The target is an FeS cluster biogenesis domain-containing protein: MVQLTAYAIAEAKRLLAKQGKASLGIRVGVQGGGCSGLSYKLGFDEGRKGDHVQEIDGVRVFVDPKSELYLGDTILDFSEDLQGRGFKFLNPNAKKTCGCGESFSV

The starting binder is a nanobody, numbered sequentially along its chain: QLQLVESGGGLVQAGGSLRLSCTASGSYANMGWFRQGPGKEREFVAYIVVSSGSPYYADSVKGRFTISRDNAKNTLYLQMNSLKSEDTAVYYCAAIDPDDDLTIVWGKGTRVTVSS

Folding the sequences together gives this model.
């Protein structure tokens, strides 16, 4: 399952508040791409049939069934460090996954 | 050729127990169980991260189902206790393809029917 840091929760709440739709949460997924053949997806969405739905400190998180298999021990963080501002995915069990899809779409 | 072979499905009364097995032809990074009930979309049930041994469960089955793996036999198990009528579904074993981690390998499914 995806876990969110306090920093990621705070930023997600800020962005969702700007959207103004109570039905929205964040969608976390995995797609092809990147140097290791995988990239993460992050965006705003409503729930879909078959989703795994979590509520983490007031943030709804939607994961399609297939993506869940990839997201074990995965942590969504947010930072503003020397390498830039944004959401970051951490997976302590990833072999050589380097693709990181941090785009937002609705 | 990657193959997942499921067994253990059947008819069981509510409150009963059933154990599903899935034998894999090779090593996988993650393996799990999914299900599709009548007129519903396929949904996540449980999976295990093979490298860490960490299990994860859908809220609807947490505390009733236990996923485990026998690494020596490449076999994934789902122990299903306190079964309810809403657990009626075709249960699918799934694993990440070790040669193409964009691809999930699916079993043919095993039918579980929970009668009241």
């Amino acid at each position: 399952m995806v876990q969110l840091t306090a920093y990621a929760i705070a930023e997600a709440k800020r962005l969702l508040a700007k959207q103004g739709k109570a039905s929205l949460g964040i969608r976390v997924g995995v797609q092809g791409g990147g140097c290791s053949g995988l990239s993460y997806k992050l965006g705003f969405d409503e729930g879909r049939k078959g989703d795994h739905v979590q509520e983490i400190d007031g943030v709804r998180v939607f994961v399609d069934p297939k993506s869940e298999l990839y997201l074990g021990d995965t942590i969504l963080d947010f930072s503003e460090d020397l390498q830039g501002r944004g959401f970051k995915f951490l997976n302590p069990n990833a072999k050589k996954t380097c693709g990181c899809g941090e785009s937002f779409s609705v | 050729q990657l193959q997942l072979v499921e067994s253990g499905g059947g008819l069981v009364q509510a409150g009963g127990s059933l154990r599903l097995s899935c034998t894999a032809s090779g090593s996988y990074a993650n393996m799990g169980w999914f299900r599709q009930g009548p007129g519903k979309e396929r949904e996540f049930v449980a999976y295990i991260v093979v490298s860490s041994g960490s299990p994860y469960y859908a809220d609807s089955v947490k505390g009733r189902f236990t996923i485990s793996r026998d690494n020596a036999k490449n076999t994934l198990y789902l122990q299903m206790n306190s079964l309810k009528s809403e657990d009626t579904a075709v249960y699918y074993c799934a694993a990440i393809d070790p040669d193409d981690d964009l691809t999930i390998v699916w079993g043919k499914g095993t039918r579980v029917t929970v009668s009241s």

All structures and binding changes here are computed predictions, not measurements.

Round 1. Binder Tyr47 hydrogen-bonds to target Met1, Glu68 and Gly72, while binder Leu102 rests against target Gly32 and Leu38. How does the Y47F/L102Q variant bind compared with the starting template?

Result: It is predicted to bind far more weakly, with no reliable docking. Losing the tyrosine hydroxyl may break several hydrogen bonds, though L102Q could contribute.

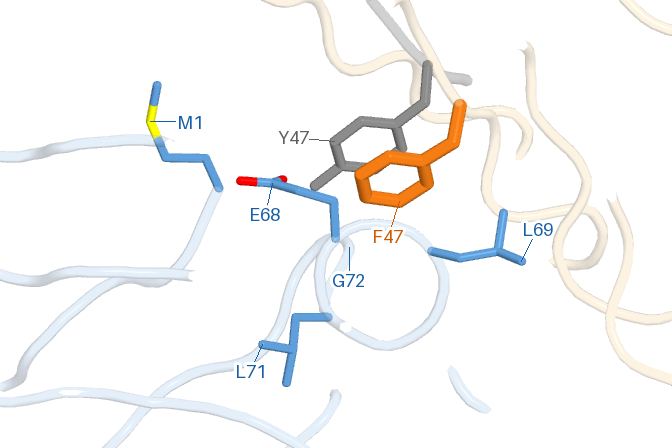
Y47F near target Met1, Glu68, Leu69 and Gly72, with the old side chain gray, the new one orange and target residues blue. Throughout, dashed lines are the polar contacts of just the one model drawn; some don't hold up in repeat predictions, and the text doesn't count them.

Round 2. Binder Ser54 and Tyr56 hydrogen-bond to target Asp73, and binder Ser51 grazes target Asn93. True or false: S51G, S54G and Y56F together change binding very little?

Result: False; predicted binding deteriorates sharply, and the template stays. The binder's placement is uncertain, plausibly because two hydroxyl partners of the target carboxylate disappear together.

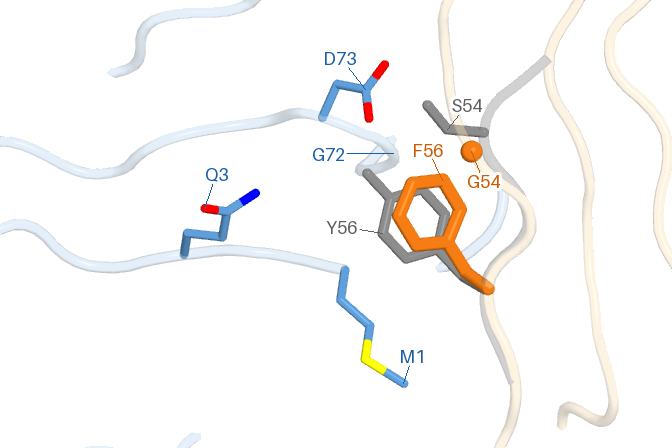
Y56F and S54G, overlaid on the earlier pose near target Met1, Gly72 and Asp73.

Round 3. Binder Ser52 also hydrogen-bonds to target Asp73. Binder Asp101 touches target Leu38, and its backbone bonds to target Tyr70. Does combining S52G and D101Y hurt binding?

Result: Yes, modelled binding suffers badly, so neither is kept. No dependable structure emerges to distinguish the missing hydroxyl's effect from the added ring's.

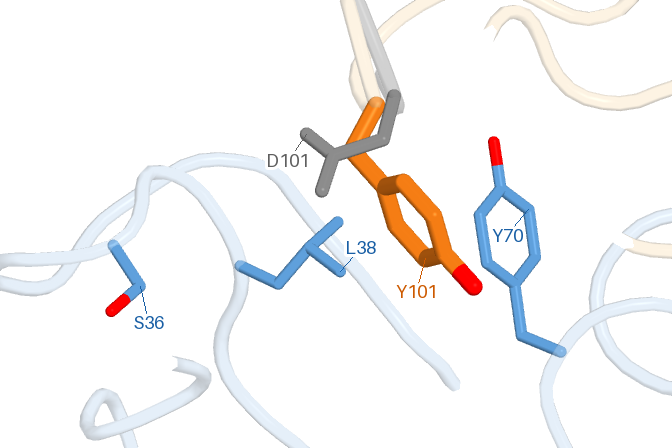
D101Y, overlaid on the earlier pose near target Ser36, Leu38 and Tyr70.

Round 4. Binder Gly32 only brushes target Leu69. Is G32E positive, negative or null for affinity?

Result: Strongly negative in the prediction, and the template stands. No convincing complex forms, perhaps because a long, charged side chain fits poorly beside target Leu69 and the acidic Glu68.

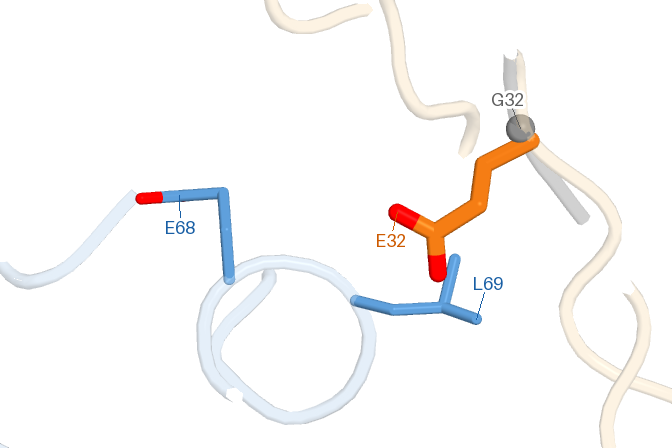
G32E, overlaid on the earlier pose near target Glu68 and Leu69.

Round 5. Binder Asn30 lies against target Leu69 and hydrogen-bonds to its backbone, while binder Ser51 skims target Asn93. Is binding lower or higher after N30V and S51H?

Result: Much lower, as computed, with no settled placement; both are dropped. Valine cannot supply a side-chain hydrogen bond, which may matter, but the histidine could also interfere.

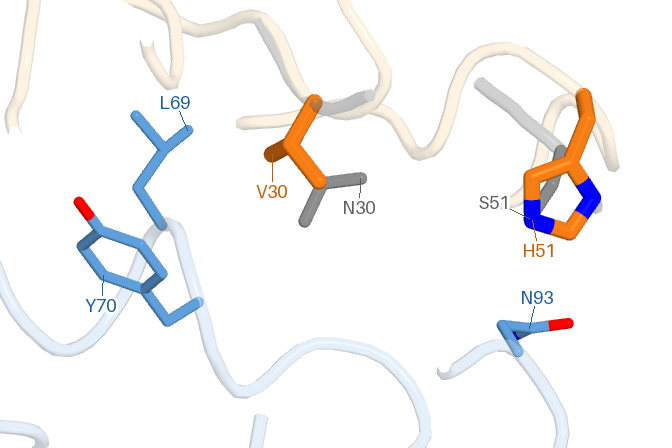
N30V and S51H, overlaid on the earlier pose near target Leu69, Tyr70 and Asn93.

Round 6. Binder Asn30 bonds to the backbone of target Leu69, and binder Leu102 meets target Gly32 and Leu38. How does N30D/L102Y bind compared with the template?

Result: It is expected to bind far more weakly and is set aside. Its docking is unresolved, possibly because aspartate lacks asparagine's hydrogen-bond donor or because tyrosine crowds the site.

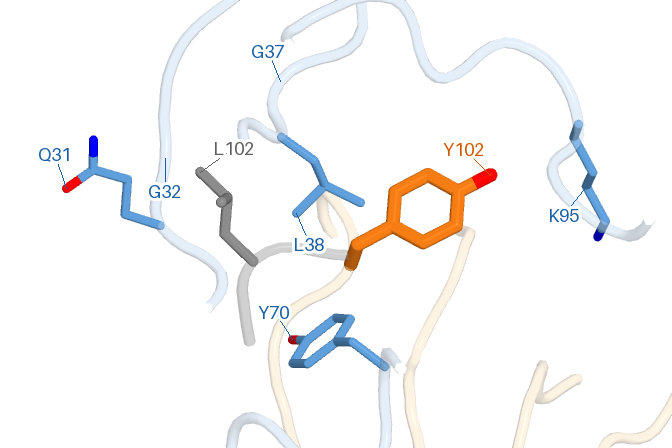
L102Y, overlaid on the earlier pose near target Gly32, Leu38 and Tyr70.

Round 7. Binder Gly32 sits near target Leu69, and binder Tyr47 nestles against target Glu68, Leu69 and Gly72. True or false: G32N with Y47R makes little difference?

Result: False; computed binding falls steeply, without a trustworthy pose, and the template holds. Flexible arginine may replace the ring poorly, and asparagine may need more room than glycine leaves.

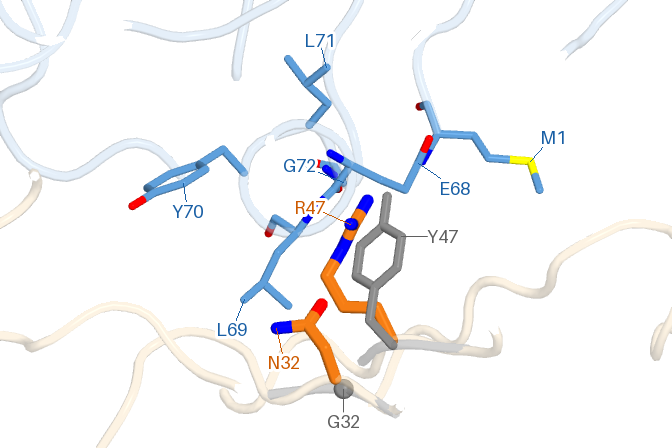
Y47R and G32N, overlaid on the earlier pose near target Met1, Glu68, Leu69 and Gly72.

Round 8. Binder Asn30 engages target Leu69, while binder Asp101 contacts target Leu38 and Tyr70. Before N30D/D101N goes on the order sheet, does it hurt binding?

Result: Yes, predicted binding suffers greatly, and the pair is discarded. No clear pose emerges. N30D recurs from round 6, suggesting that the amide matters, although it is not tested alone.

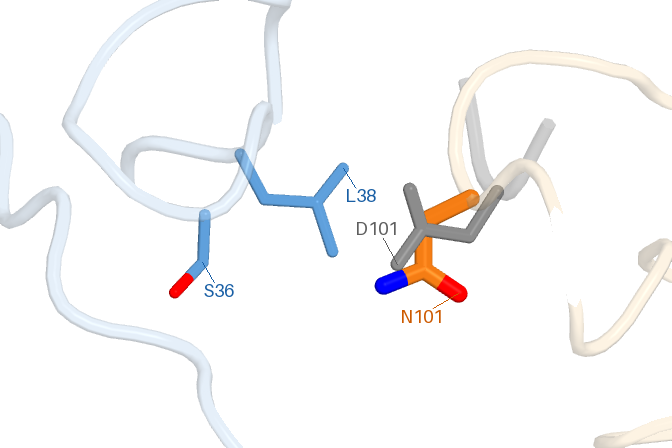
D101N, overlaid on the earlier pose near target Ser36 and Leu38.

Round 9. Binder Pro55 has no lasting target contact, and binder Leu102 leans on target Gly32 and Leu38. Is P55T with L102D positive, negative or null for affinity?

Result: Positive in the prediction, and this becomes the template. Binder Thr55 makes no consistent contact, and Asp102 only skims the target. However, binder Ser51 gains a hydrogen bond to target Asn93, and binder Asp101 gains one to the backbone of target Val106. These may explain the gain, which cannot be assigned to either mutation.

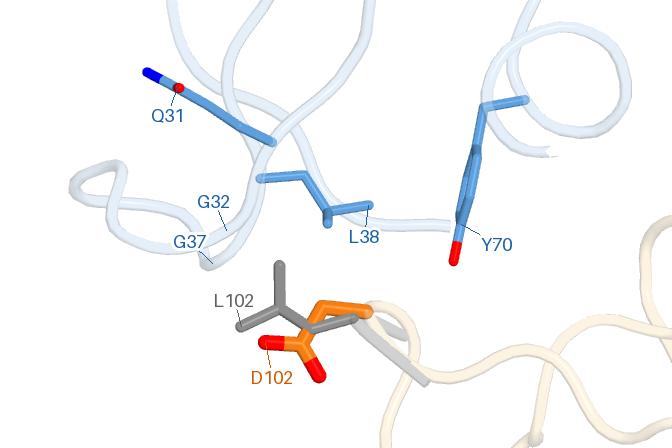
L102D near target Gly32, Leu38 and Tyr70.

Round 10. Binder Ile96 fits against target Leu69 and Tyr70. Is binding lower or higher after I96F?

Result: Far lower in the model, so isoleucine stays. The variant has no reliable placement. Both side chains are hydrophobic, so the ring's size or shape is the likely problem.

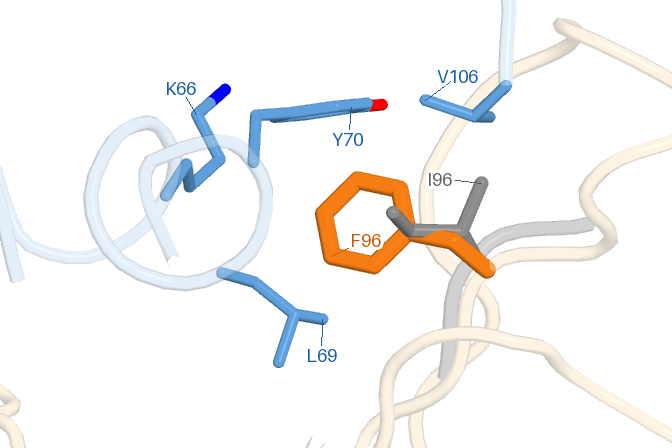
I96F, overlaid on the earlier pose near target Lys66, Leu69, Tyr70 and Val106.

Round 11. Binder Asn30 bonds to target Leu69, and binder Asp101 now contacts target Leu38, Tyr70 and Val106. How does N30E/D101Y bind compared with the template?

Result: It is predicted to bind much more weakly and is not kept. Its docking is uncertain. Like valine and aspartate, glutamate lacks an amide donor at position 30, a possible common cause.

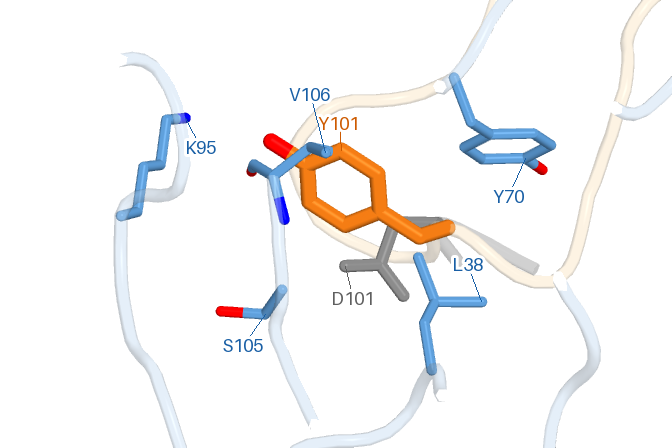
D101Y, overlaid on the earlier pose near target Leu38, Tyr70 and Val106.

Round 12. Binder Met31 grazes target Leu69, binder Val50 has no persistent contact, and binder Asp101 meets target Leu38, Tyr70 and Val106. Do M31I, V50D and D101Y together leave binding nearly unchanged?

Result: No; predicted binding improves, and all three enter the template. Binder Ile31 and Asp50 add no contacts. Binder Tyr101 lies against target Leu38 and Tyr70, but the hydrogen bonds to target Val106 and Asn93 vanish. These contacts do not explain the gain. Still, tolerance of D101Y here casts suspicion on its earlier companions, S52G and N30E.

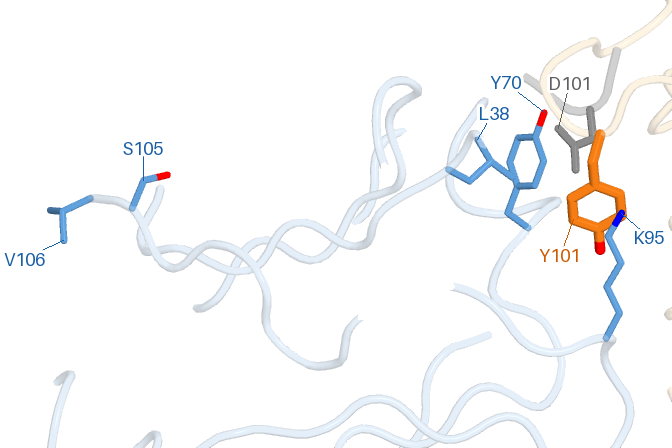
D101Y near target Leu38, Tyr70 and Val106.

Round 13. Binder Val49 rests on target Gly72 and Asp73, while binder Ser52 bonds to target Asp73 and touches Asn93. Does V49F with S52N hurt binding?

Result: Yes, computed binding suffers severely, and the template remains. No credible pose results. The ring may be too bulky here, or asparagine may fail to reproduce serine's hydrogen bond.

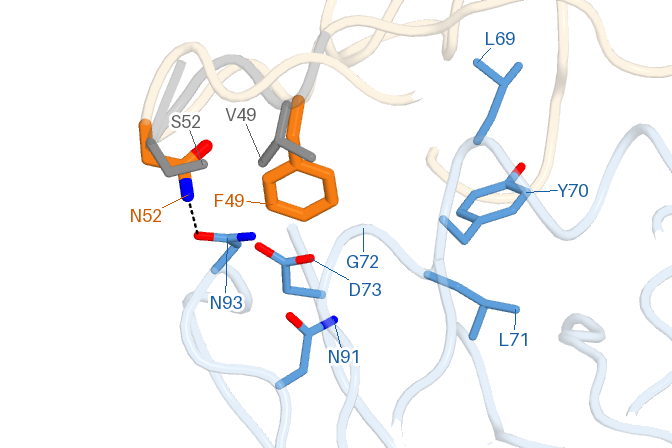
V49F and S52N near target Gly72, Asp73 and Asn93.

Round 14. Binder Tyr101 presses against target Leu38 and Tyr70, its backbone bonding to the latter. Is Y101G positive, negative or null for affinity?

Result: Positive, as modelled, and glycine joins the template. Gly101 has no stable target contact, but binder Asp102 gains a hydrogen bond to the backbone of target Val106. Glycine's flexibility may let its neighbour settle more favorably.

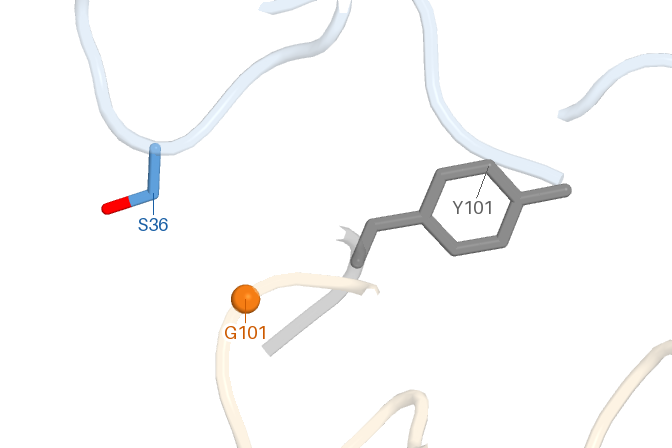
Y101G near target Ser36, with the previous binder overlaid on the new pose.

Round 15. Binder Val49 contacts target Gly72 and Asp73, while binder Gly101 has no regular partner. Is binding lower or higher after V49S and G101Y?

Result: Much lower in the prediction, so neither is retained. Binder Tyr101 meets target Leu38, Tyr70 and Phe104, and binder Ser49 and Ser51 bond to target Asp73. Yet binder Ser54 loses its bond to that aspartate, Tyr56 trades the backbone of target Asp73 for that of Gly72, and binder Tyr47 loses its bond to the side chain of target Glu68. The new serine may disrupt the network, while G101Y reverses a favorable mutation.

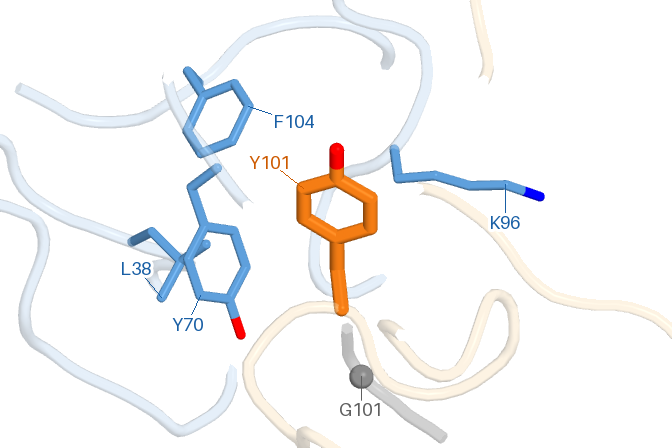
G101Y near target Leu38, Tyr70 and Phe104, with the previous binder overlaid on the new pose.

Round 16. Binder Ile104 sits against target Lys66, Leu69 and Tyr70. How does I104K bind compared with the template?

Result: It is expected to bind far more weakly, with no dependable pose, and is dropped. Lysine probably sacrifices hydrophobic packing while bringing a like charge near target Lys66.

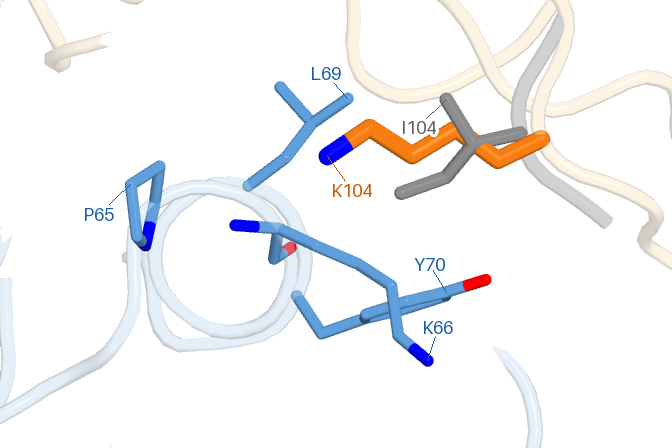
I104K, overlaid on the earlier pose near target Pro65, Lys66, Leu69 and Tyr70.

The best design is the round 14 template, predicted to bind far better than the start and carrying M31I, V50D, P55T, D101G and L102D: QLQLVESGGGLVQAGGSLRLSCTASGSYANIGWFRQGPGKEREFVAYIVDSSGSTYYADSVKGRFTISRDNAKNTLYLQMNSLKSEDTAVYYCAAIDPDDGDTIVWGKGTRVTVSS

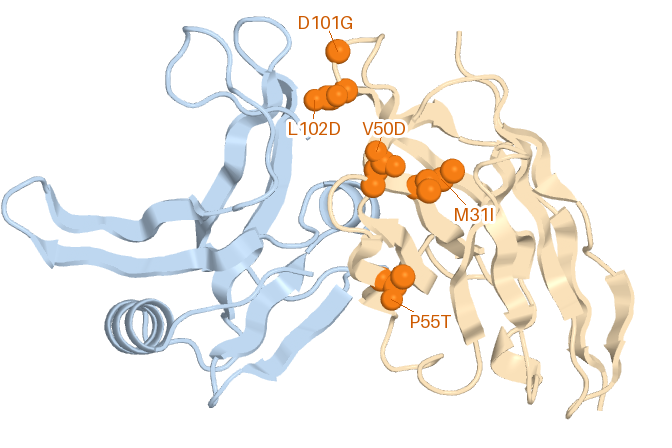
The final complex, with the target pale blue, the binder pale orange and side chains that differ from the start as orange spheres.

The predictions favor a binder that covers the target helix around Leu69 and Tyr70 with branched hydrophobic side chains, as binder Ile96 and Ile104 do. They also favor well-placed hydrogen-bonding groups: binder Asn30 for the backbone of target Leu69, binder Tyr47 for target Met1, Glu68 and Gly72, and binder Ser52, Ser54 and Tyr56 for target Asp73, with compact binder Val49 alongside. Support for this second set comes from contacts and combined mutations, so individual contributions remain uncertain.

In the binder loop, glycine is favored over tyrosine at 101, next to an Asp102 that reaches target Val106. The clearest things to avoid in the binder are glutamate at 32, phenylalanine at 96 and lysine at 104, each of which alone greatly weakens predicted binding.